# Substitutions in a minibinder against the RelE toxin

The target was the mRNA-degrading endonuclease RelE from Pseudonocardiaceae.

Target sequence: MYDITTDGEVEAQIDALPAELLPYLAQLFDVLELVPWNSDPYNEALPGGIMRKLLFGPTGRTAEAIFLIVEDQQRVDILRITWIHGTVNFPV

Starting binder sequence: SREAEEALNRRNGLYIGLLRRVVKEVRAATPGEEPAVEEIFVAGMEVSLAKLNPRQRRDFLDRFERASPGLPPAVLRAVRRFRAQ

Co-folded model of the target and the binder:
Amino acid sequence: MYDITTDGEVEAQIDALPAELLPYLAQLFDVLELVPWNSDPYNEALPGGIMRKLLFGPTGRTAEAIFLIVEDQQRVDILRITWIHGTVNFPV
Amino acid sequence: SREAEEALNRRNGLYIGLLRRVVKEVRAATPGEEPAVEEIFVAGMEVSLAKLNPRQRRDFLDRFERASPGLPPAVLRAVRRFRAQ
Repeated sequence: MYDITTDGEVEAQIDALPAELLPYLAQLFDVLELVPWNSDPYNEALPGGIMRKLLFGPTGRTAEAIFLIVEDQQRVDILRITWIHGTVNFPV
Repeated sequence: SREAEEALNRRNGLYIGLLRRVVKEVRAATPGEEPAVEEIFVAGMEVSLAKLNPRQRRDFLDRFERASPGLPPAVLRAVRRFRAQ
């Protein structure tokens, strides 16, 4: 089971999320604690890279988490959480 | 073990922080908004408790209430319901 870490910048990003996304973020944390490699590579040219990404949230209110898997310490470091308004083309 | 307990305490702190953010929204909700924000709180608590055993659920709920003085009545009712499960 992996230990999840955040820092002050990420905590501020979480504070900026719409409240309806917070249960989805909690579900994301459950995934990261158990199976963090069940995720997308941040750089598609490095499919085994330790920098990963996952989308979360309901249709129409999608957000993205970018994180590092530190396997030798069984730790996942959250790097960025961004709310993406829109369902398909991340209009920002 | 000590490592397992420490990991659980860190995990619980993370999830309680999310729930406390939702409590802020409950406090700010208008009467029209209140049912929707209450549902968000219930959903977040369900996820937070889903993989905890009965002792861990009790400890989580105790810690949440200690961290959150002056909970709104809707939140207190929800917590009592979760304690009864």

All structures and binding outcomes described here were predicted by computation, and none was measured.

## Step 1: I40T

With I40T, in the binder's second helix, predicted binding was lower. Ile40 had rested against target Ala19, Glu20 and Pro23, whereas the variant could not be placed reliably. The smaller, more polar threonine may have supplied too little nonpolar contact in this background, and the starting design remained the parent sequence.

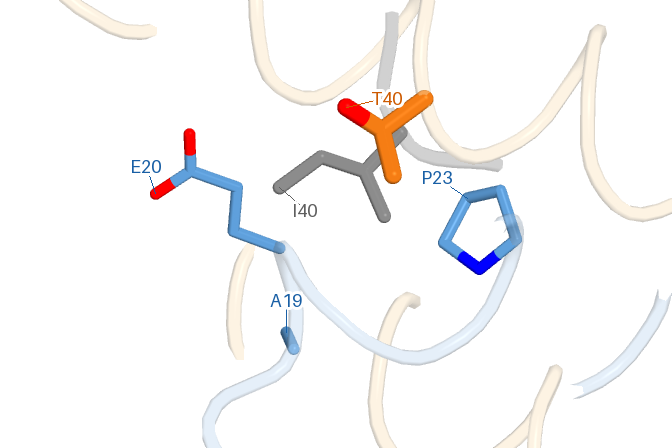
I40T beside target Ala19, Glu20 and Pro23, with the old side chain in gray, the new one in orange and target residues in blue. In every panel, a dashed line is a polar contact in that particular model; a bond that most other predictions lack is treated as absent in the text.

## Step 2: E25R

The modelled grip of the E25R variant was far tighter than before. Both side chains lay against target Ala19 from the binder's first helix. Nearby, binder Arg21 exchanged hydrogen bonds to the backbone of target Ile14 and Asp15 for packing on Ile14 and a salt bridge with Asp15, while binder Tyr15 lost its bond to the backbone of target Ala26. A positive charge probably suited this acidic neighbourhood better than a negative one. E25R was carried forward.

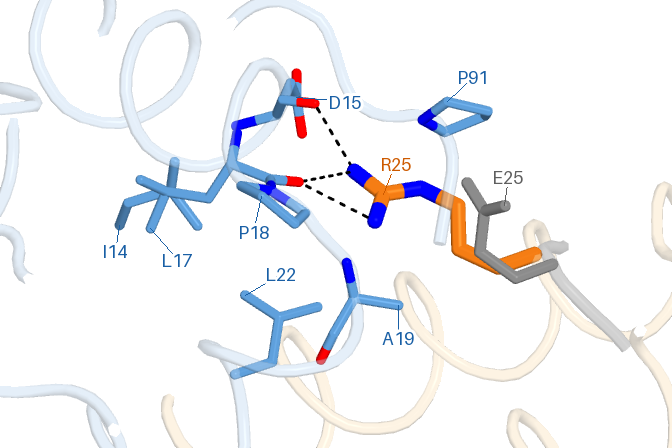
E25R near target Ile14, Asp15, Leu17 and Ala19.

## Step 3: I40T with Arg25 present

Between the new parent sequence and its I40T variant, the parent was predicted to be much the better binder. Isoleucine's contacts with target Ala19, Glu20 and Pro23 again gave way to an uncertain placement, suggesting that Arg25 alone could not compensate for the smaller side chain.

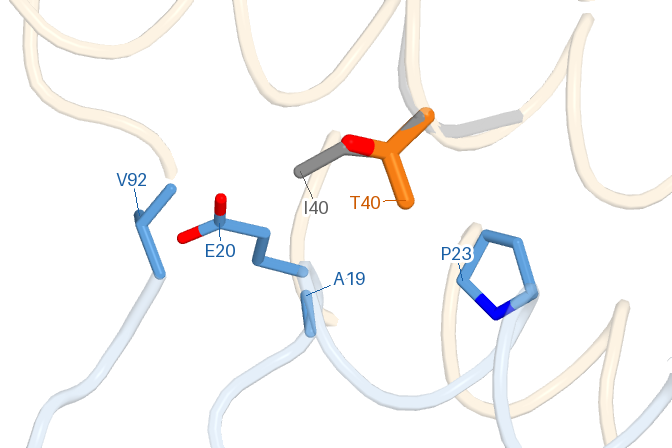
I40T laid onto the earlier design's pose, near target Ala19, Glu20 and Pro23.

## Step 4: R25Y

R25Y severely undermined the computed interaction. Arg25 had touched target Ala19, and no dependable complex emerged with tyrosine. An aromatic ring was apparently a poor replacement for a flexible, positively charged side chain.

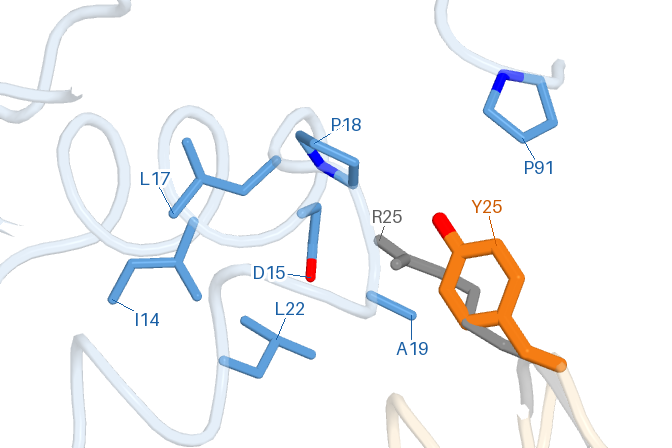
R25Y near target Asp15, Leu17 and Ala19.

## Step 5: L18V

For L18V, expected binding was far lower. Leu18, in the first helix, had sat on a hydrophobic patch formed by target Leu25, Ala26 and Phe29. The variant's position was unresolved, but valine is shorter and less favorable in helices, and it may have failed to reach the patch.

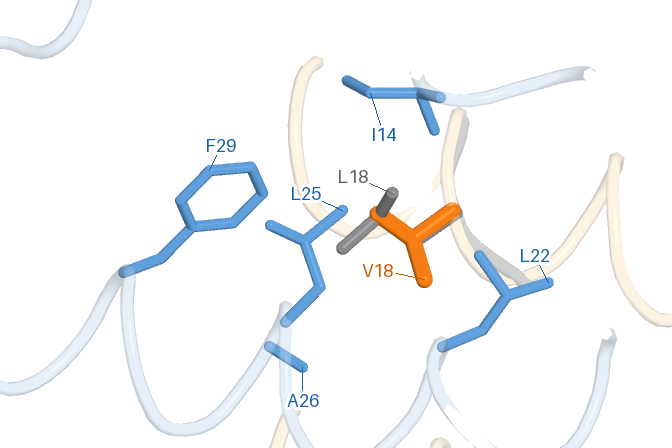
L18V facing target Leu25, Ala26 and Phe29.

## Step 6: R25M

The R25M variant's predicted hold on the target was much looser. Where arginine had met target Ala19, methionine yielded no trustworthy arrangement. Since methionine is also long and flexible, the result pointed to the importance of arginine's charged tip.

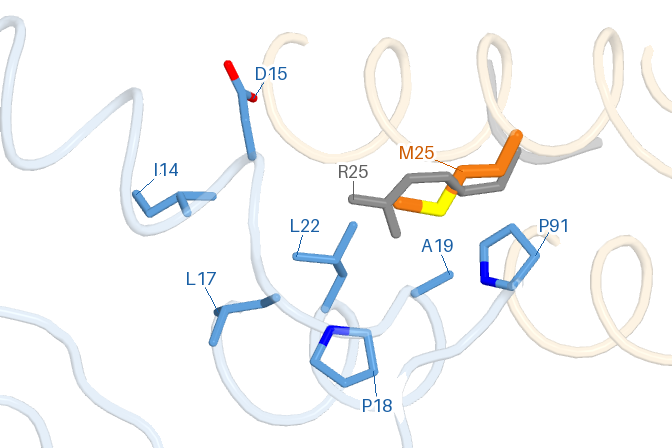
R25M near target Asp15, Leu17 and Ala19.

## Step 7: V47Y

Of the parent sequence and the V47Y variant, the parent was by far the better binder in the predictions. Valine, in the second helix, had fitted against target Ala26 and Gln27. Tyrosine may have been too bulky there, although the variant was placed too uncertainly to establish a clash.

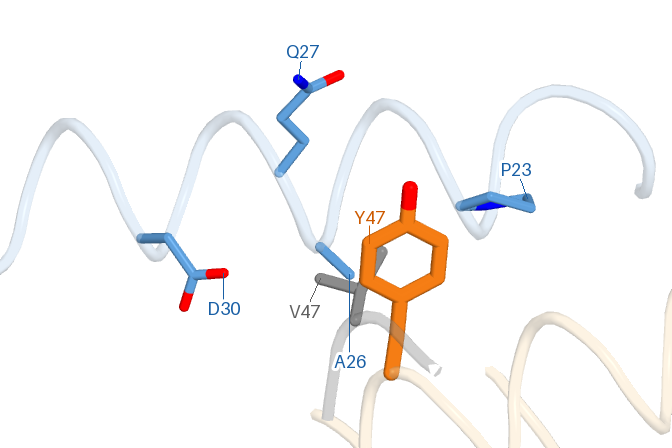
V47Y beside target Pro23, Ala26, Gln27 and Asp30.

## Step 8: A7Y

A7Y reinforced the modelled interaction. Ala7, early in the first helix, had only grazed target Asp3, whereas tyrosine lay against target Met1 and formed a hydrogen bond with target Glu33. The larger side chain seemed to extend the interface to surface that alanine could not reach. A7Y joined E25R in the parent sequence.

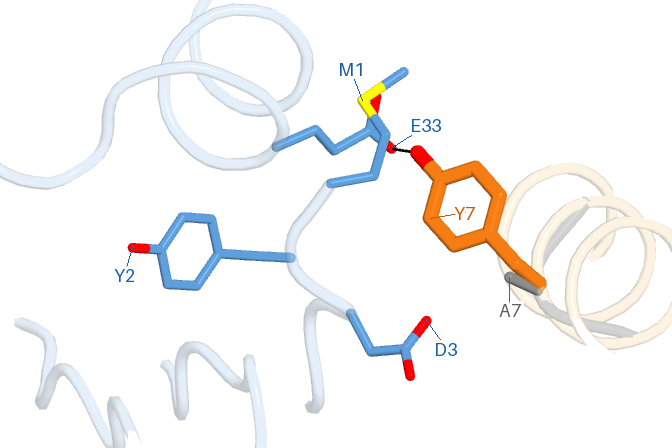
A7Y near target Met1, Tyr2, Asp3 and Glu33.

## Step 9: Y15H

With Y15H, predicted binding was higher. In the first helix, Tyr15 had contacted target Ala26, Phe29 and Glu33, with hydrogen bonds to Asp30 and Glu33. Histidine retained only the Ala26 contact and a hydrogen bond to Asp30.

Elsewhere, binder Arg10 gained packing against target Asp3, and binder Arg11 gained a salt bridge with target Asp30 and contact with Glu33, although binder Tyr7 lost its bond to Glu33. The smaller ring may have let the arginines settle against these acidic residues. Y15H was carried forward.

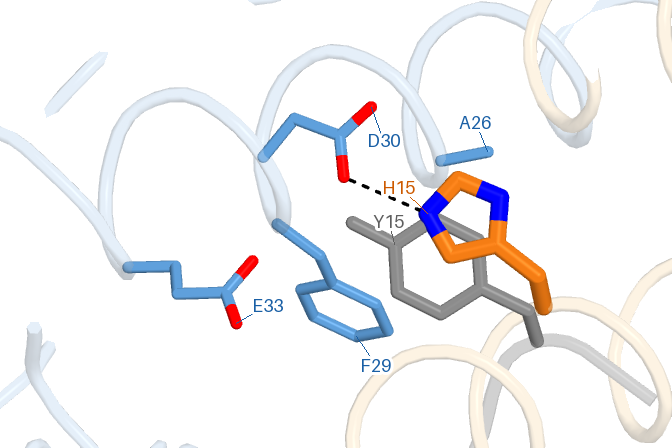
Y15H facing target Ala26, Phe29, Asp30 and Glu33.

## Step 10: I40T with Tyr7, His15 and Arg25 present

In this background, the I40T variant's computed grip was about as tight as before. Threonine kept contact with target Ala19 and Pro23 but lost Glu20. The improved first helix had perhaps made the complex less dependent on binder Ile40, which would explain why the same substitution had been costly earlier. Ile40 was retained.

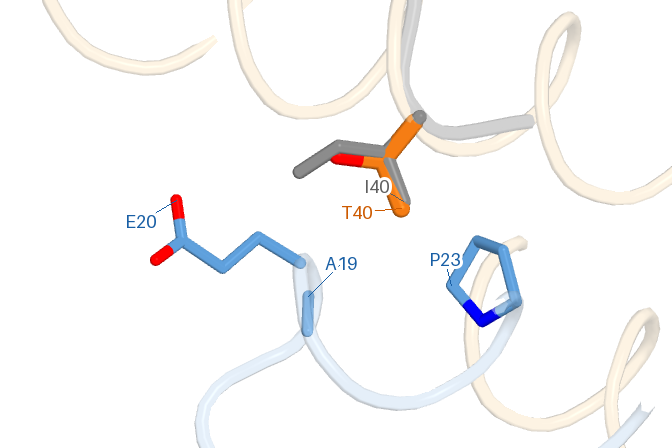
I40T beside target Ala19, Glu20 and Pro23.

## Step 11: H15N

Compared with the H15N variant, the parent sequence was expected to bind far better. Asparagine only brushed target Ala26 and lacked histidine's hydrogen bond to target Asp30. Reducing size was therefore not sufficient, and the position appeared to need enough reach to engage both residues.

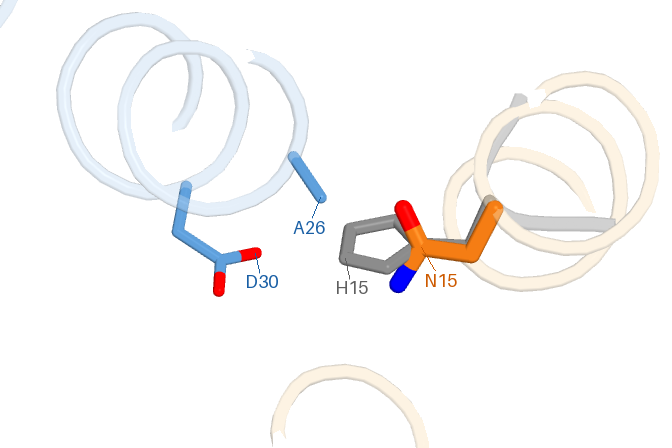
H15N facing target Ala26 and Asp30.

## Step 12: K51P

K51P left the predicted interaction essentially undisturbed. Neither lysine nor proline made lasting contact with the target from this binder loop, which presumably accommodated proline's restricted backbone. The substitution was not adopted.

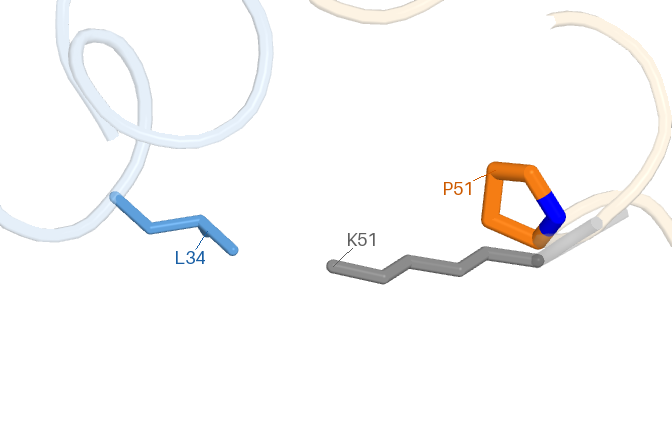
K51P shown with target Leu34.

## Step 13: G44L

For G44L, modelled binding held roughly steady. Gly44, in the second helix, had scarcely reached target Pro23, while leucine rested against both Leu22 and Pro23. The contacts did not explain why this added packing brought no benefit, and glycine stayed.

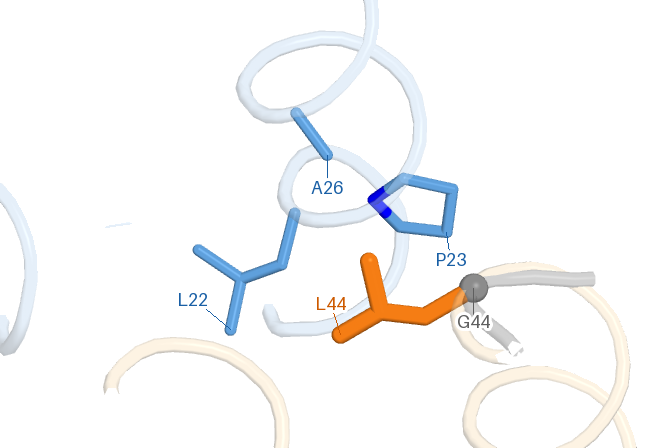
G44L beside target Leu22, Pro23 and Ala26.

## Step 14: L14P

The L14P variant's grip was predicted to be far looser. Leu14 had nestled against target Ile4 and Phe29, and the variant had no well-defined bound position. Proline lacks the backbone amide hydrogen used in helical bonding, so it probably distorted the first helix as well as removing hydrophobic contact.

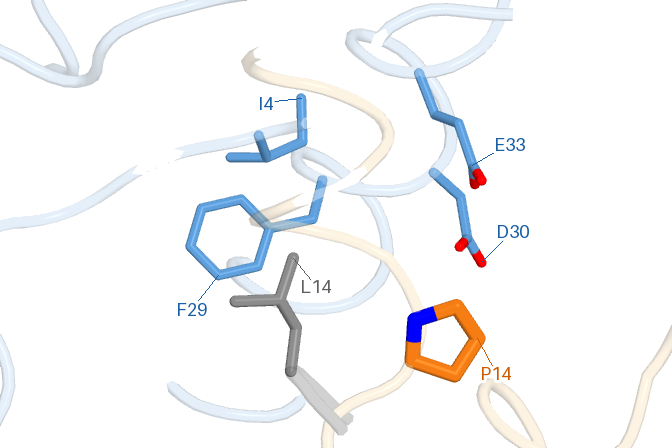
L14P laid onto the earlier design's pose, near target Ile4 and Phe29.

## Step 15: R25L

Between the parent sequence and the R25L variant, computed binding strongly favored the parent. By this stage, Arg25 donated hydrogen bonds to the backbone of target Asp15 and Leu17 besides touching Ala19, and leucine preserved only the Ala19 contact. Binder Leu14 also lost contact with target Phe29, although binder Tyr7 regained its bond to target Glu33. As with tyrosine and methionine, the likely cause was the missing guanidinium group.

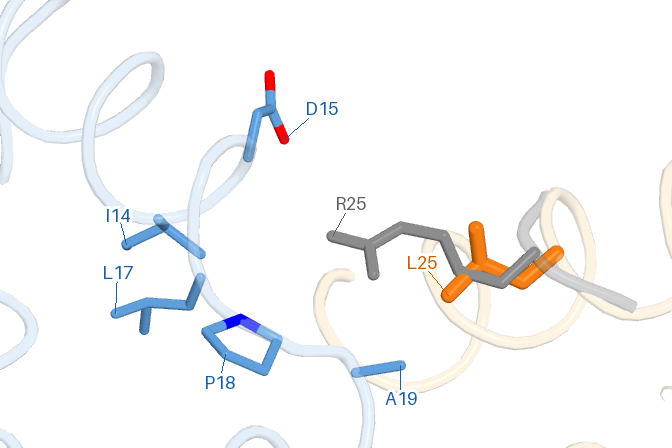
R25L near target Asp15, Leu17 and Ala19.

## Step 16: Y7W

The expected interaction was little changed by Y7W. Tyr7 had covered target Met1, Tyr2 and Asp3 and bonded to the Met1 backbone. Tryptophan instead contacted target Met1 and Glu33 and bonded to the Tyr2 backbone. Either aromatic hydrogen-bond donor seemed adequate, and tyrosine was kept.

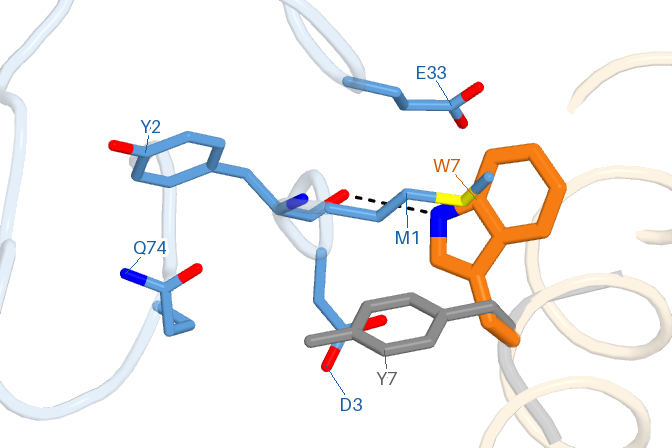
Y7W near target Met1, Tyr2, Asp3 and Glu33.

## Step 17: R11A

With R11A, predicted binding stayed about level. This first-helix position lost its salt bridge with target Asp30 and most of its contact with Glu33, but binder Lys51 formed a salt bridge with Asp30 instead. That exchange may have offset the loss. The parent sequence kept Arg11.

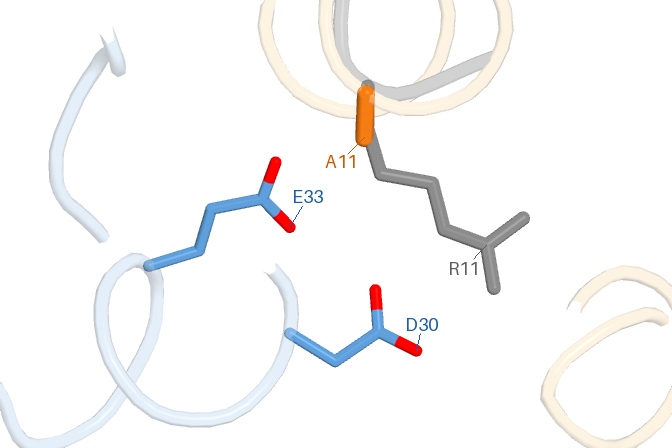
R11A beside target Asp30 and Glu33.

## Step 18: R10E

The modelled hold of the R10E variant was looser than before. Arg10, in the first helix, had lain against target Asp3 and formed a salt bridge with it. Glutamate put a negative charge close to the same aspartate, plausibly turning attraction into repulsion.

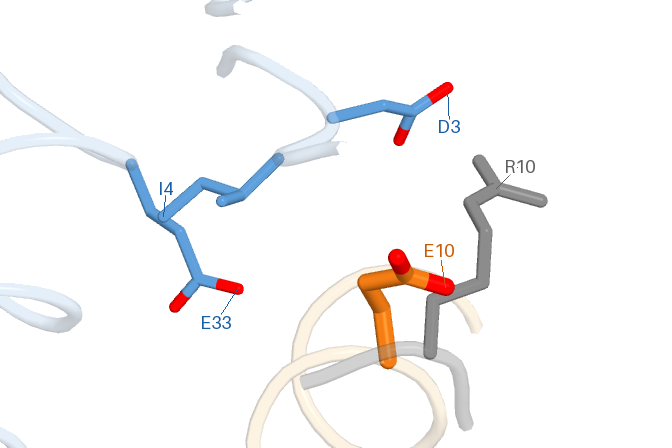
R10E near target Asp3, Ile4 and Glu33.

## Step 19: R10L

Of the parent sequence and the R10L variant, the better predicted binder was the parent. Leucine made only glancing contact with target Asp3. Because a neutral residue also fared worse, arginine's pairing with Asp3 appeared valuable in itself, beyond the avoidance of repulsion.

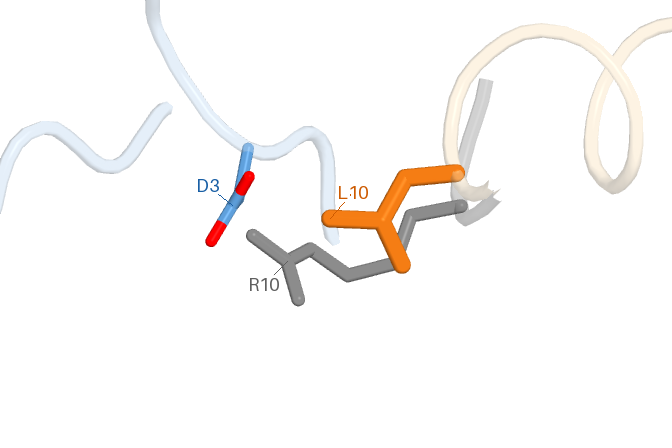
R10L beside target Asp3.

## The design combining A7Y, Y15H and E25R

The best design carried A7Y, Y15H and E25R. It was predicted to bind far better than the starting design, and its interface was modelled with confidence.

Final binder sequence: SREAEEYLNRRNGLHIGLLRRVVKRVRAATPGEEPAVEEIFVAGMEVSLAKLNPRQRRDFLDRFERASPGLPPAVLRAVRRFRAQ

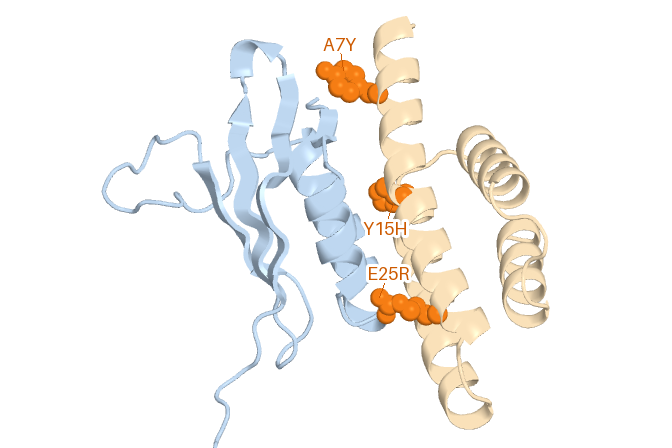
The final complex, with the target in pale blue, the binder in pale orange and the side chains introduced by A7Y, Y15H and E25R as orange spheres.

The predictions favored a first helix with a hydrophobic centre flanked by positive charges. At the centre, binder Leu14 and Leu18 covered the patch around target Phe29. On the flanks, binder Arg10 and Arg21 paired with target Asp3 and Asp15, respectively, and binder Arg25 bonded to the target backbone. Position 7 favored an aromatic donor that reached the target's N-terminus, and position 15 favored histidine, which was compact yet still engaged target Ala26 and Asp30. From the second helix, Ile40 and Val47 added nonpolar support.

The binder changes to avoid, according to the predictions, were acidic or neutral replacements for Arg10 and Arg25, proline at 14, asparagine at 15, a shorter side chain at 18 and a bulky ring at 47. Threonine at 40 was tolerated only once Tyr7 and His15 were present. Positions 11, 44 and 51 each accepted the substitution tried, although Lys51 appeared to stand in for Arg11, so it would be prudent to keep at least one positive partner for target Asp30.